Substitutions in a minibinder against an Alcaligenaceae DUF1120 protein

A leucine at the very end of the target chain lay in the binding site, alongside a tyrosine and several loops carrying prolines and acidic residues. The target was a DUF1120 domain-containing protein from Alcaligenaceae, and the binder a helical protein of 70 residues. All structures and outcomes here were computed, not measured.

Target sequence: MKRTFLSLALAATALSPMLATAASSVQMKVTGTIFPASCQITMPGGTTVDYGRIASGSLNQDKVTELGNDVRANIQVSCDAPTLFLIKPTDARSGTAITSTGKSSIDLYGLGQAGGVNVGAYTVTFVNPKGDGKAINVLRLDSPEKTPAKLAEVAANKFSAFGDGSGSEVVPYKLVTTDVKIATYIEKASALPLKGEIKLDGLTTFELVYL

Starting binder: SVAAFRKYVRELMQASHAMSPKERRAQFDKIEKIIKDYKKAVPGEDKGKVKVIMKNFKAFKKKILEEEKQ

A model of the two together, with the target as the first chain:
Amino acid sequence: MKRTFLSLALAATALSPMLATAASSVQMKVTGTIFPASCQITMPGGTTVDYGRIASGSLNQDKVTELGNDVRANIQVSCDAPTLFLIKPTDARSGTAITSTGKSSIDLYGLGQAGGVNVGAYTVTFVNPKGDGKAINVLRLDSPEKTPAKLAEVAANKFSAFGDGSGSEVVPYKLVTTDVKIATYIEKASALPLKGEIKLDGLTTFELVYL
Amino acid sequence: SVAAFRKYVRELMQASHAMSPKERRAQFDKIEKIIKDYKKAVPGEDKGKVKVIMKNFKAFKKKILEEEKQ
């Protein structure tokens, strides 16, 4: 009797550690994230337009000096899906654009001041835009709810957009590329404080605005 | 406001990217009705802005339907 109970207890102990081997159920999670389609705006050729060192003697004494009017940058807008978007430019040097350029004041961006004198101005023009591999048109809007017009000049505090065909309607694209032409004008030398160095200090921000 | 309504329409358009072709067409019919009803409700001075919203929606719809054929 006493030895039989001992053998039965050892058999019971040998079975107890094995009860921890498996769960009676398992959960499978199915997860993910859905977010709205979005675009990215980039300048693949770089974000700086640098005229280098400009000799003060090369400036016109009594009239504006034009430094150039040529392609200096490019913009790419890449979207997850065809998207209606605008580009909103902002002039971070607003109020410092010179006015004796022959260009409309709404198209002029500032180059900052030197000794309280406005240094110059520049214009921004989108040229040779492509949308989804095809040549497209540049549009301008006064606001997101206004009728577009065909205008390639990029005005601060307005909106630029893109469309195809003969109409002036904004068209959704997955990929837009455009060259950026910059015309730069320097104040007449007789008005500038040329005793020291003068910096060209323009800054344009391009922001996406969705329709 | 019209700007807030435009953003609402944009959200409905963006949601259509995740839909099947059949669901997407129902969504487009819904969006068009929403814009038409809103145009009736706004002051006359805002109706031109709502017409622009409708044109933007129709350009979006056209592009998406063309891509479904590809």
């Amino acid at each position: 009797m006493k030895r039989t109970f001992l053998s039965l207890a050892l058999a019971a102990t040998a079975l107890s550690p094995m009860l921890a081997t498996a769960a009676s159920s398992v959960q499978m999670k199915v997860t993910g994230t859905i977010f709205p389609a979005s675009c990215q705006i980039t300048m693949p050729g770089g974000t700086t337009v640098d005229y280098g060192r400009i000799a003060s003697g090369s400036l016109n004494q009594d009239k504006v000096t034009e430094l150039g009017n040529d392609v200096r940058a490019n913009i790419q807008v890449s979207c997850d899906a065809p998207t209606l978007f605008l580009i909103k430019p902002t002039d971070a040097r607003s109020g410092t654009a010179i006015t004796s350029t022959g260009k409309s004041s709404i198209d002029l961006y500032g180059l900052g001041q030197a000794g309280g004198v406005n240094v110059g101005a520049y214009t921004v023009t989108f040229v040779n835009p492509k949308g989804d591999g095809k040549a497209i048109n540049v549009l301008r809007l006064d606001s997101p709810e206004k009728t577009p017009a065909k205008l390639a000049e990029v005005a601060a505090n307005k909106f630029s957009a893109f469309g195809d065909g003969s109409g002036s309607e904004v068209v959704p694209y997955k990929l837009v590329t455009t060259d950026v032409k910059i015309a730069t004008y320097i104040e007449k030398a007789s008005a500038l404080p040329l005793k020291g160095e003068i910096k060209l200090d323009g800054l344009t921000t391009f922001e996406l605005v969705y329709l | 406001s019209v700007a807030a309504f435009r953003k609402y329409v944009r959200e409905l358009m963006q949601a259509s990217h995740a839909m099947s072709p059949k669901e997407r067409r129902a969504q487009f019919d819904k969006i068009e009705k929403i814009i038409k009803d809103y145009k009736k409700a706004v002051p006359g001075e805002d109706k031109g802005k709502v017409k622009v919203i409708m044109k933007n929606f129709k350009a979006f719809k056209k592009k998406i339907l063309e891509e479904e054929k590809q």

Binder helix 1 met the target's terminal Tyr210 and Leu211, helix 3 reached target Pro172, and both touched the target loops around Pro82 and Glu145. Each mutant was made from the running best, initially the starting binder.

Mutant 1. Binder arginine 10 to leucine replaced a helix 1 residue that lay against target Tyr210 and Leu211. The predicted strength of binding shrank sharply. Leucine kept both contacts, suggesting that hydrophobic packing alone was not enough here.

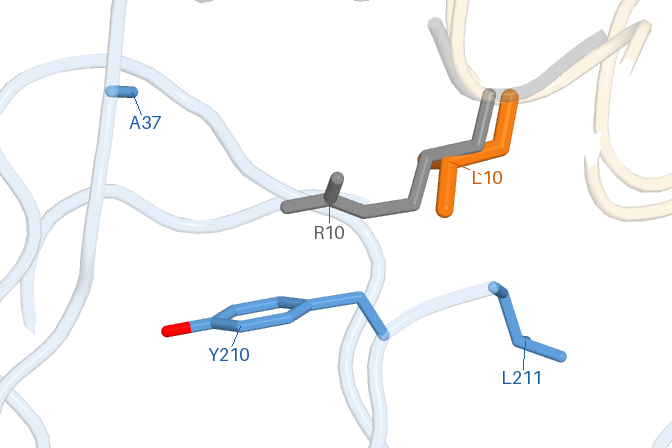
Arginine 10 to leucine, with the old side chain gray, the new one orange, and target Ala37, Tyr210 and Leu211 blue. Each close-up shows one of several predicted models, with close polar atoms joined by dashes; the text counts only contacts that most of the models share.

Mutant 2. Alanine 59 to leucine enlarged a helix 3 residue that grazed target Val170 and Pro172. Against the running best, the prediction was far worse. Leucine reached target Glu169, but contacts with target Leu84, Glu145 and Lys146 were lost elsewhere, so its bulk may have shifted the binder.

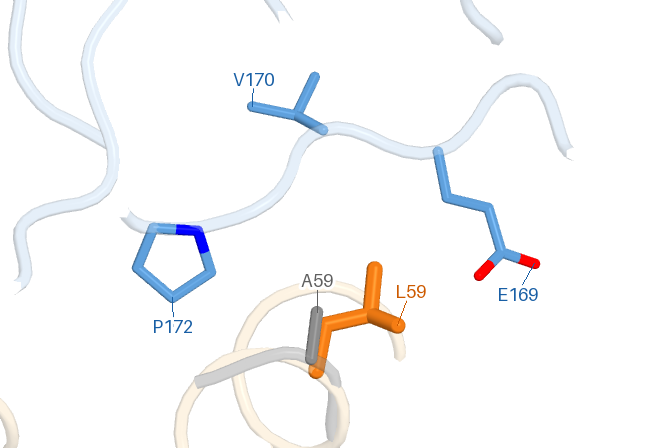
Alanine 59 to leucine, beside target Glu169, Val170 and Pro172.

Mutant 3. Arginine 6 to histidine changed a helix 1 residue that touched target Pro144, formed a salt bridge with Glu145 and hydrogen-bonded to the Tyr210 backbone. Modelled binding worsened. Histidine touched only target Leu211, and binder Met13, Lys49 and Val52 each lost a contact, perhaps because the ring fitted poorly.

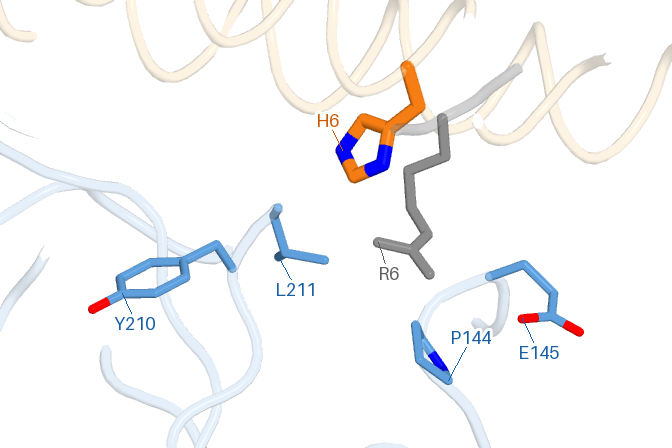
Arginine 6 to histidine, with target Pro144, Glu145, Tyr210 and Leu211.

Mutant 4. Lysine 55 to tyrosine altered a helix 3 residue that only brushed target Glu169. The mutant was expected to bind the target about as well as the running best, and was not kept. Tyrosine found no lasting partner, consistent with a position at the rim.

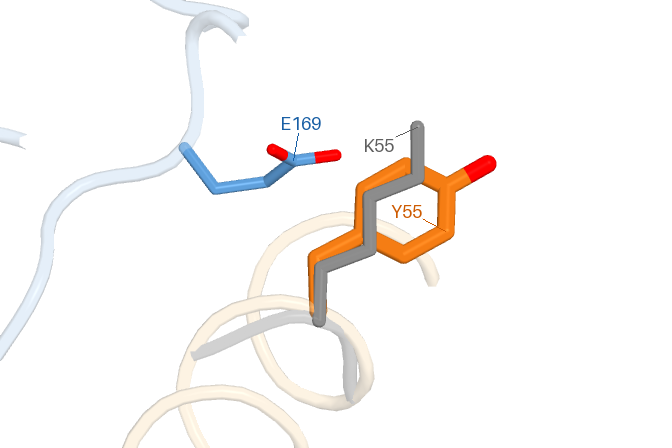
Lysine 55 to tyrosine, near target Glu169.

Mutant 5. Arginine 6 to tyrosine again replaced the side chain spanning target Pro144, Glu145 and Tyr210. The result was a large loss in predicted affinity. Tyrosine rested on target Leu211, while binder Lys63 and Glu67 lost their packing against target Pro82. The larger ring probably disturbed the binder's seating more than histidine had.

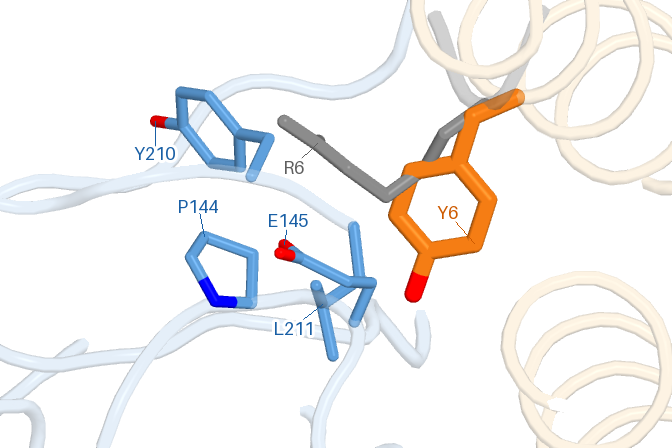
Arginine 6 to tyrosine, with target Pro144, Glu145, Tyr210 and Leu211.

Mutant 6. Arginine 10 to glutamate reversed the charge resting on target Tyr210 and Leu211. The computed strength of binding fell. Both contacts remained, so packing did not explain the result; an acid may have been unwelcome near the target's terminal carboxylate.

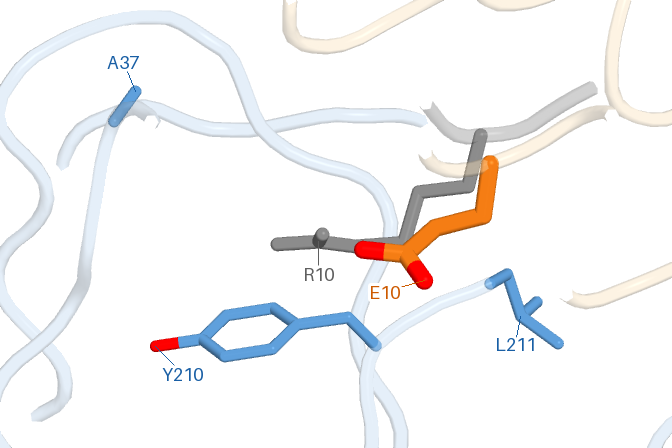
Arginine 10 to glutamate, with target Ala37, Tyr210 and Leu211.

Mutant 7. Alanine 59 to serine added a hydroxyl where the methyl group had skimmed target Val170 and Pro172. The prediction was better, and this mutant became the running best. Serine hydrogen-bonded to the target's Val170 backbone, apparently being small enough to engage the loop without crowding it.

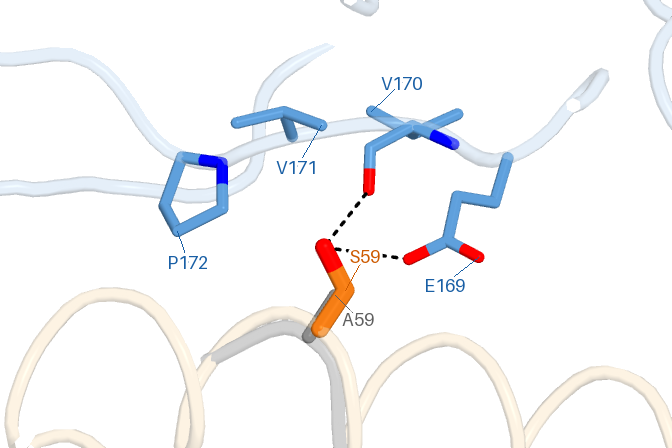
Alanine 59 to serine, beside target Glu169 through Pro172.

Mutant 8. Arginine 6 to valine shortened the residue that reached target Pro144, Glu145 and Tyr210. Predicted binding held, and arginine stayed. Valine only grazed target Leu211, which suggested that the salt bridge was dispensable and that the earlier rings had suffered from their shape, although they were tested without binder Ser59.

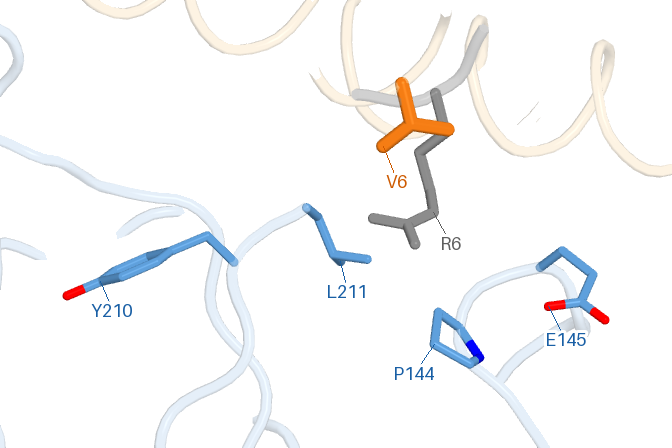
Arginine 6 to valine, with target Pro144, Glu145, Tyr210 and Leu211.

Mutant 9. Asparagine 56 to arginine lengthened a helix 3 residue in faint contact with target Leu84, Pro144, Val170 and Leu211. The target was expected to be bound about as well as before, and the substitution was not kept. Arginine hydrogen-bonded to the target backbone at Pro144 and Lys146 and leaned on Leu211. Binder Arg6 lost its packing against Pro144 and Glu145, possibly cancelling the gain.

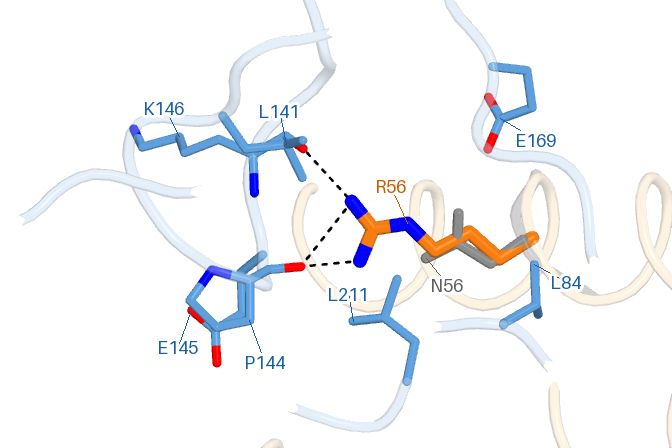
Asparagine 56 to arginine, among target Leu84, Pro144, Lys146 and Leu211.

Mutant 10. Phenylalanine 60 to histidine put a polar ring in helix 3 where a nonpolar one had rested on target Pro172. The model gave a large loss in affinity. Histidine touched target Leu84 and Pro172 and bonded to the Pro82 backbone, while binder His17 lost its own bond there and binder Met13 left Leu84. The polar ring probably disrupted a hydrophobic patch shared by the two helices.

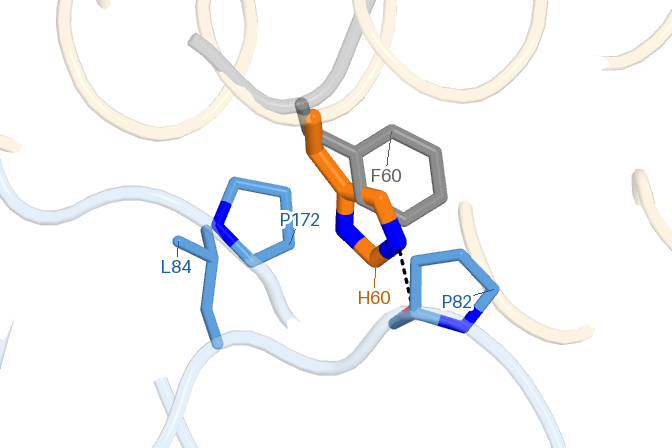
Phenylalanine 60 to histidine, with target Pro82, Leu84 and Pro172.

Mutant 11. Serine 59 to arginine exchanged the hydroxyl bonded to target Val170 for a long, charged group. The predicted strength of binding shrank. Arginine formed a salt bridge with target Asp164 and touched Val171, which seemingly did not make up for serine's compact fit and backbone bond.

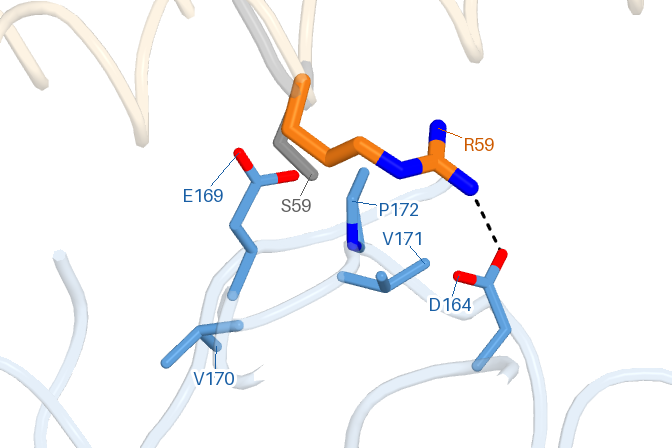
Serine 59 to arginine, with target Asp164, Val170 and Val171.

Mutant 12. Histidine 17 to asparagine changed a helix 1 residue that lay against target Ala81 and Pro82 and bonded to the latter's backbone. The prediction roughly matched the running best, which kept histidine. Asparagine scarcely reached Ala81, but binder Gln14 gained contacts with target Pro36 and Ala37, perhaps in compensation.

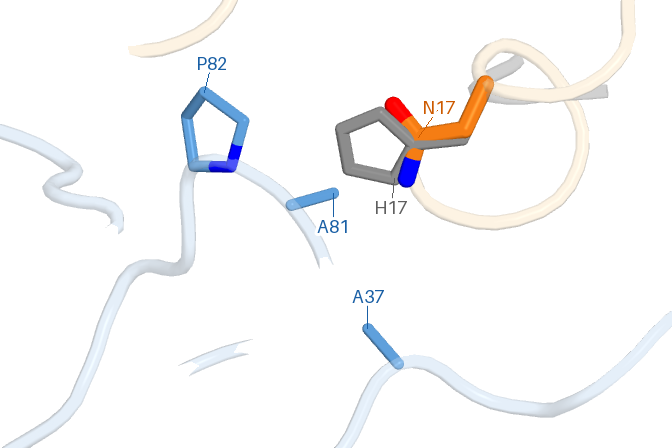
Histidine 17 to asparagine, near target Ala37, Ala81 and Pro82.

Mutant 13. Lysine 63 to tyrosine replaced a helix 3 residue that formed a salt bridge with target Asp132 and touched Pro172. Modelled binding improved, and the substitution was carried forward. Tyrosine lay against target Pro82, Val171 and Pro172 and hydrogen-bonded to Asp132. Aromatic rings pack well against prolines, so it likely added nonpolar contact while still satisfying the acid.

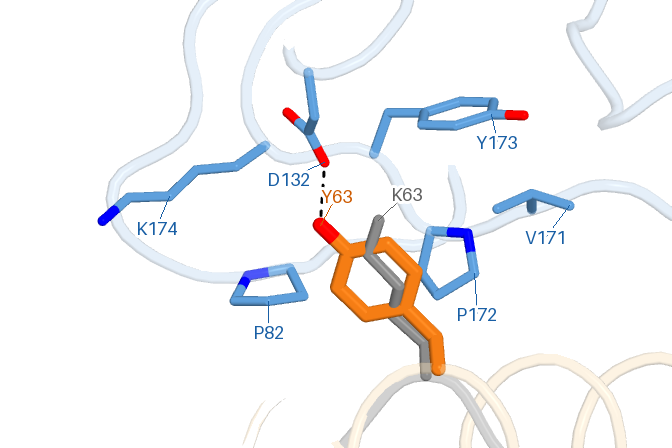
Lysine 63 to tyrosine, among target Pro82, Asp132, Val171 and Pro172.

Mutant 14. Arginine 10 to histidine placed a ring where arginine had lain against target Tyr210 and Leu211. The mutant was expected to bind the target better than the running best, and took its place. Histidine kept both contacts and added a hydrogen bond to the Leu211 backbone. A compact hydrogen-bond donor plausibly suited this spot, a role that neither leucine nor charged glutamate could fill.

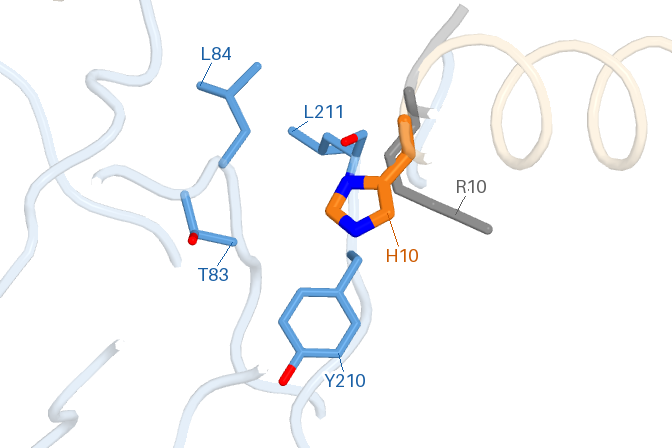
Arginine 10 to histidine, with target Thr83, Leu84, Tyr210 and Leu211.

Mutant 15. Glutamine 14 to methionine replaced a helix 1 amide that touched and hydrogen-bonded to target Thr83. There was essentially no change in predicted affinity, and glutamine stayed. Methionine kept the packing without the bond, suggesting that the bond contributed little.

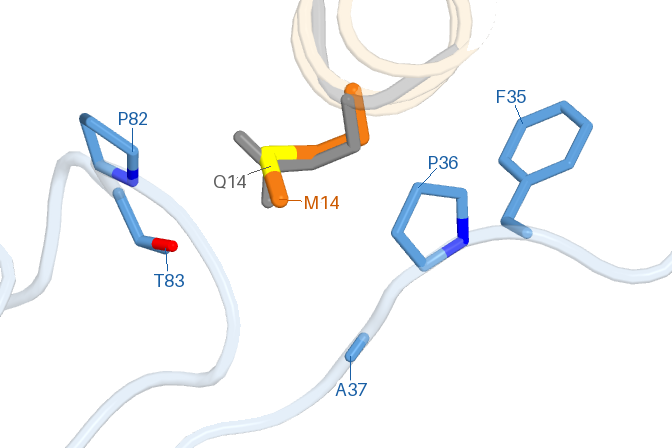
Glutamine 14 to methionine, near target Pro36, Ala37 and Thr83.

Mutant 16. Valine 52 to glutamine altered a helix 3 residue seated against target Glu145 and Lys146. The computed strength of binding persisted, and valine was retained. Glutamine kept both contacts and bonded to target Thr147, but binder Lys55 lost its hold on target Ser168, perhaps an even trade.

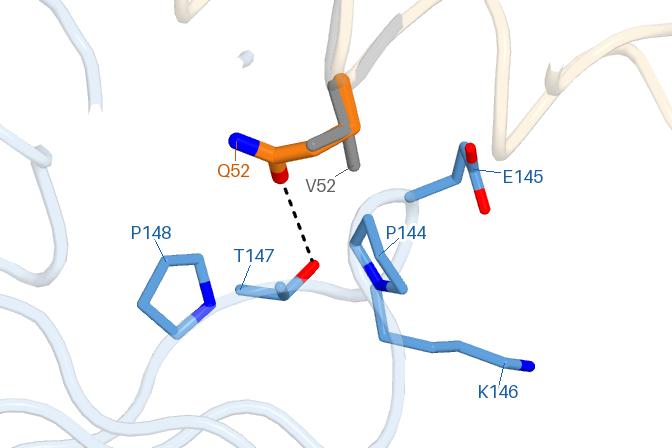
Valine 52 to glutamine, beside target Glu145, Lys146 and Thr147.

The overall best was mutant 14, which combined alanine 59 to serine, lysine 63 to tyrosine and arginine 10 to histidine. It was predicted to bind far better than the starting binder, and its interface was modelled with confidence.

Final binder: SVAAFRKYVHELMQASHAMSPKERRAQFDKIEKIIKDYKKAVPGEDKGKVKVIMKNFKSFKKYILEEEKQ

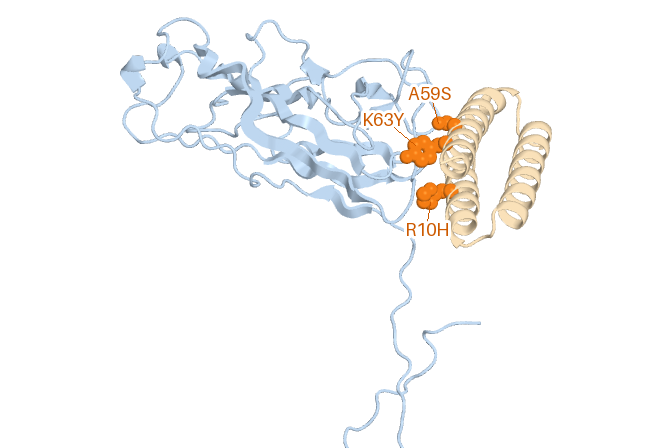
The final complex, with the target pale blue, the binder pale orange and the substituted side chains as orange spheres.

The predictions favored binder side chains that paired a close fit with a hydrogen bond: histidine at 10 against the target's terminal Tyr210 and Leu211, a small serine at 59 against the Val170 backbone, and tyrosine at 63 against Pro82 and Pro172, within reach of Asp132. They also preferred nonpolar phenylalanine to histidine at 60, while the untested binder residues Met13 and Ile64 covered target Leu84 and Pro82.

Binder positions 14, 17, 52, 55 and 56 each tolerated the one alternative tried, and position 6 accepted arginine or valine. The predictions disfavored rings at 6, leucine or glutamate at 10, bulky side chains at 59 and a polar ring at 60.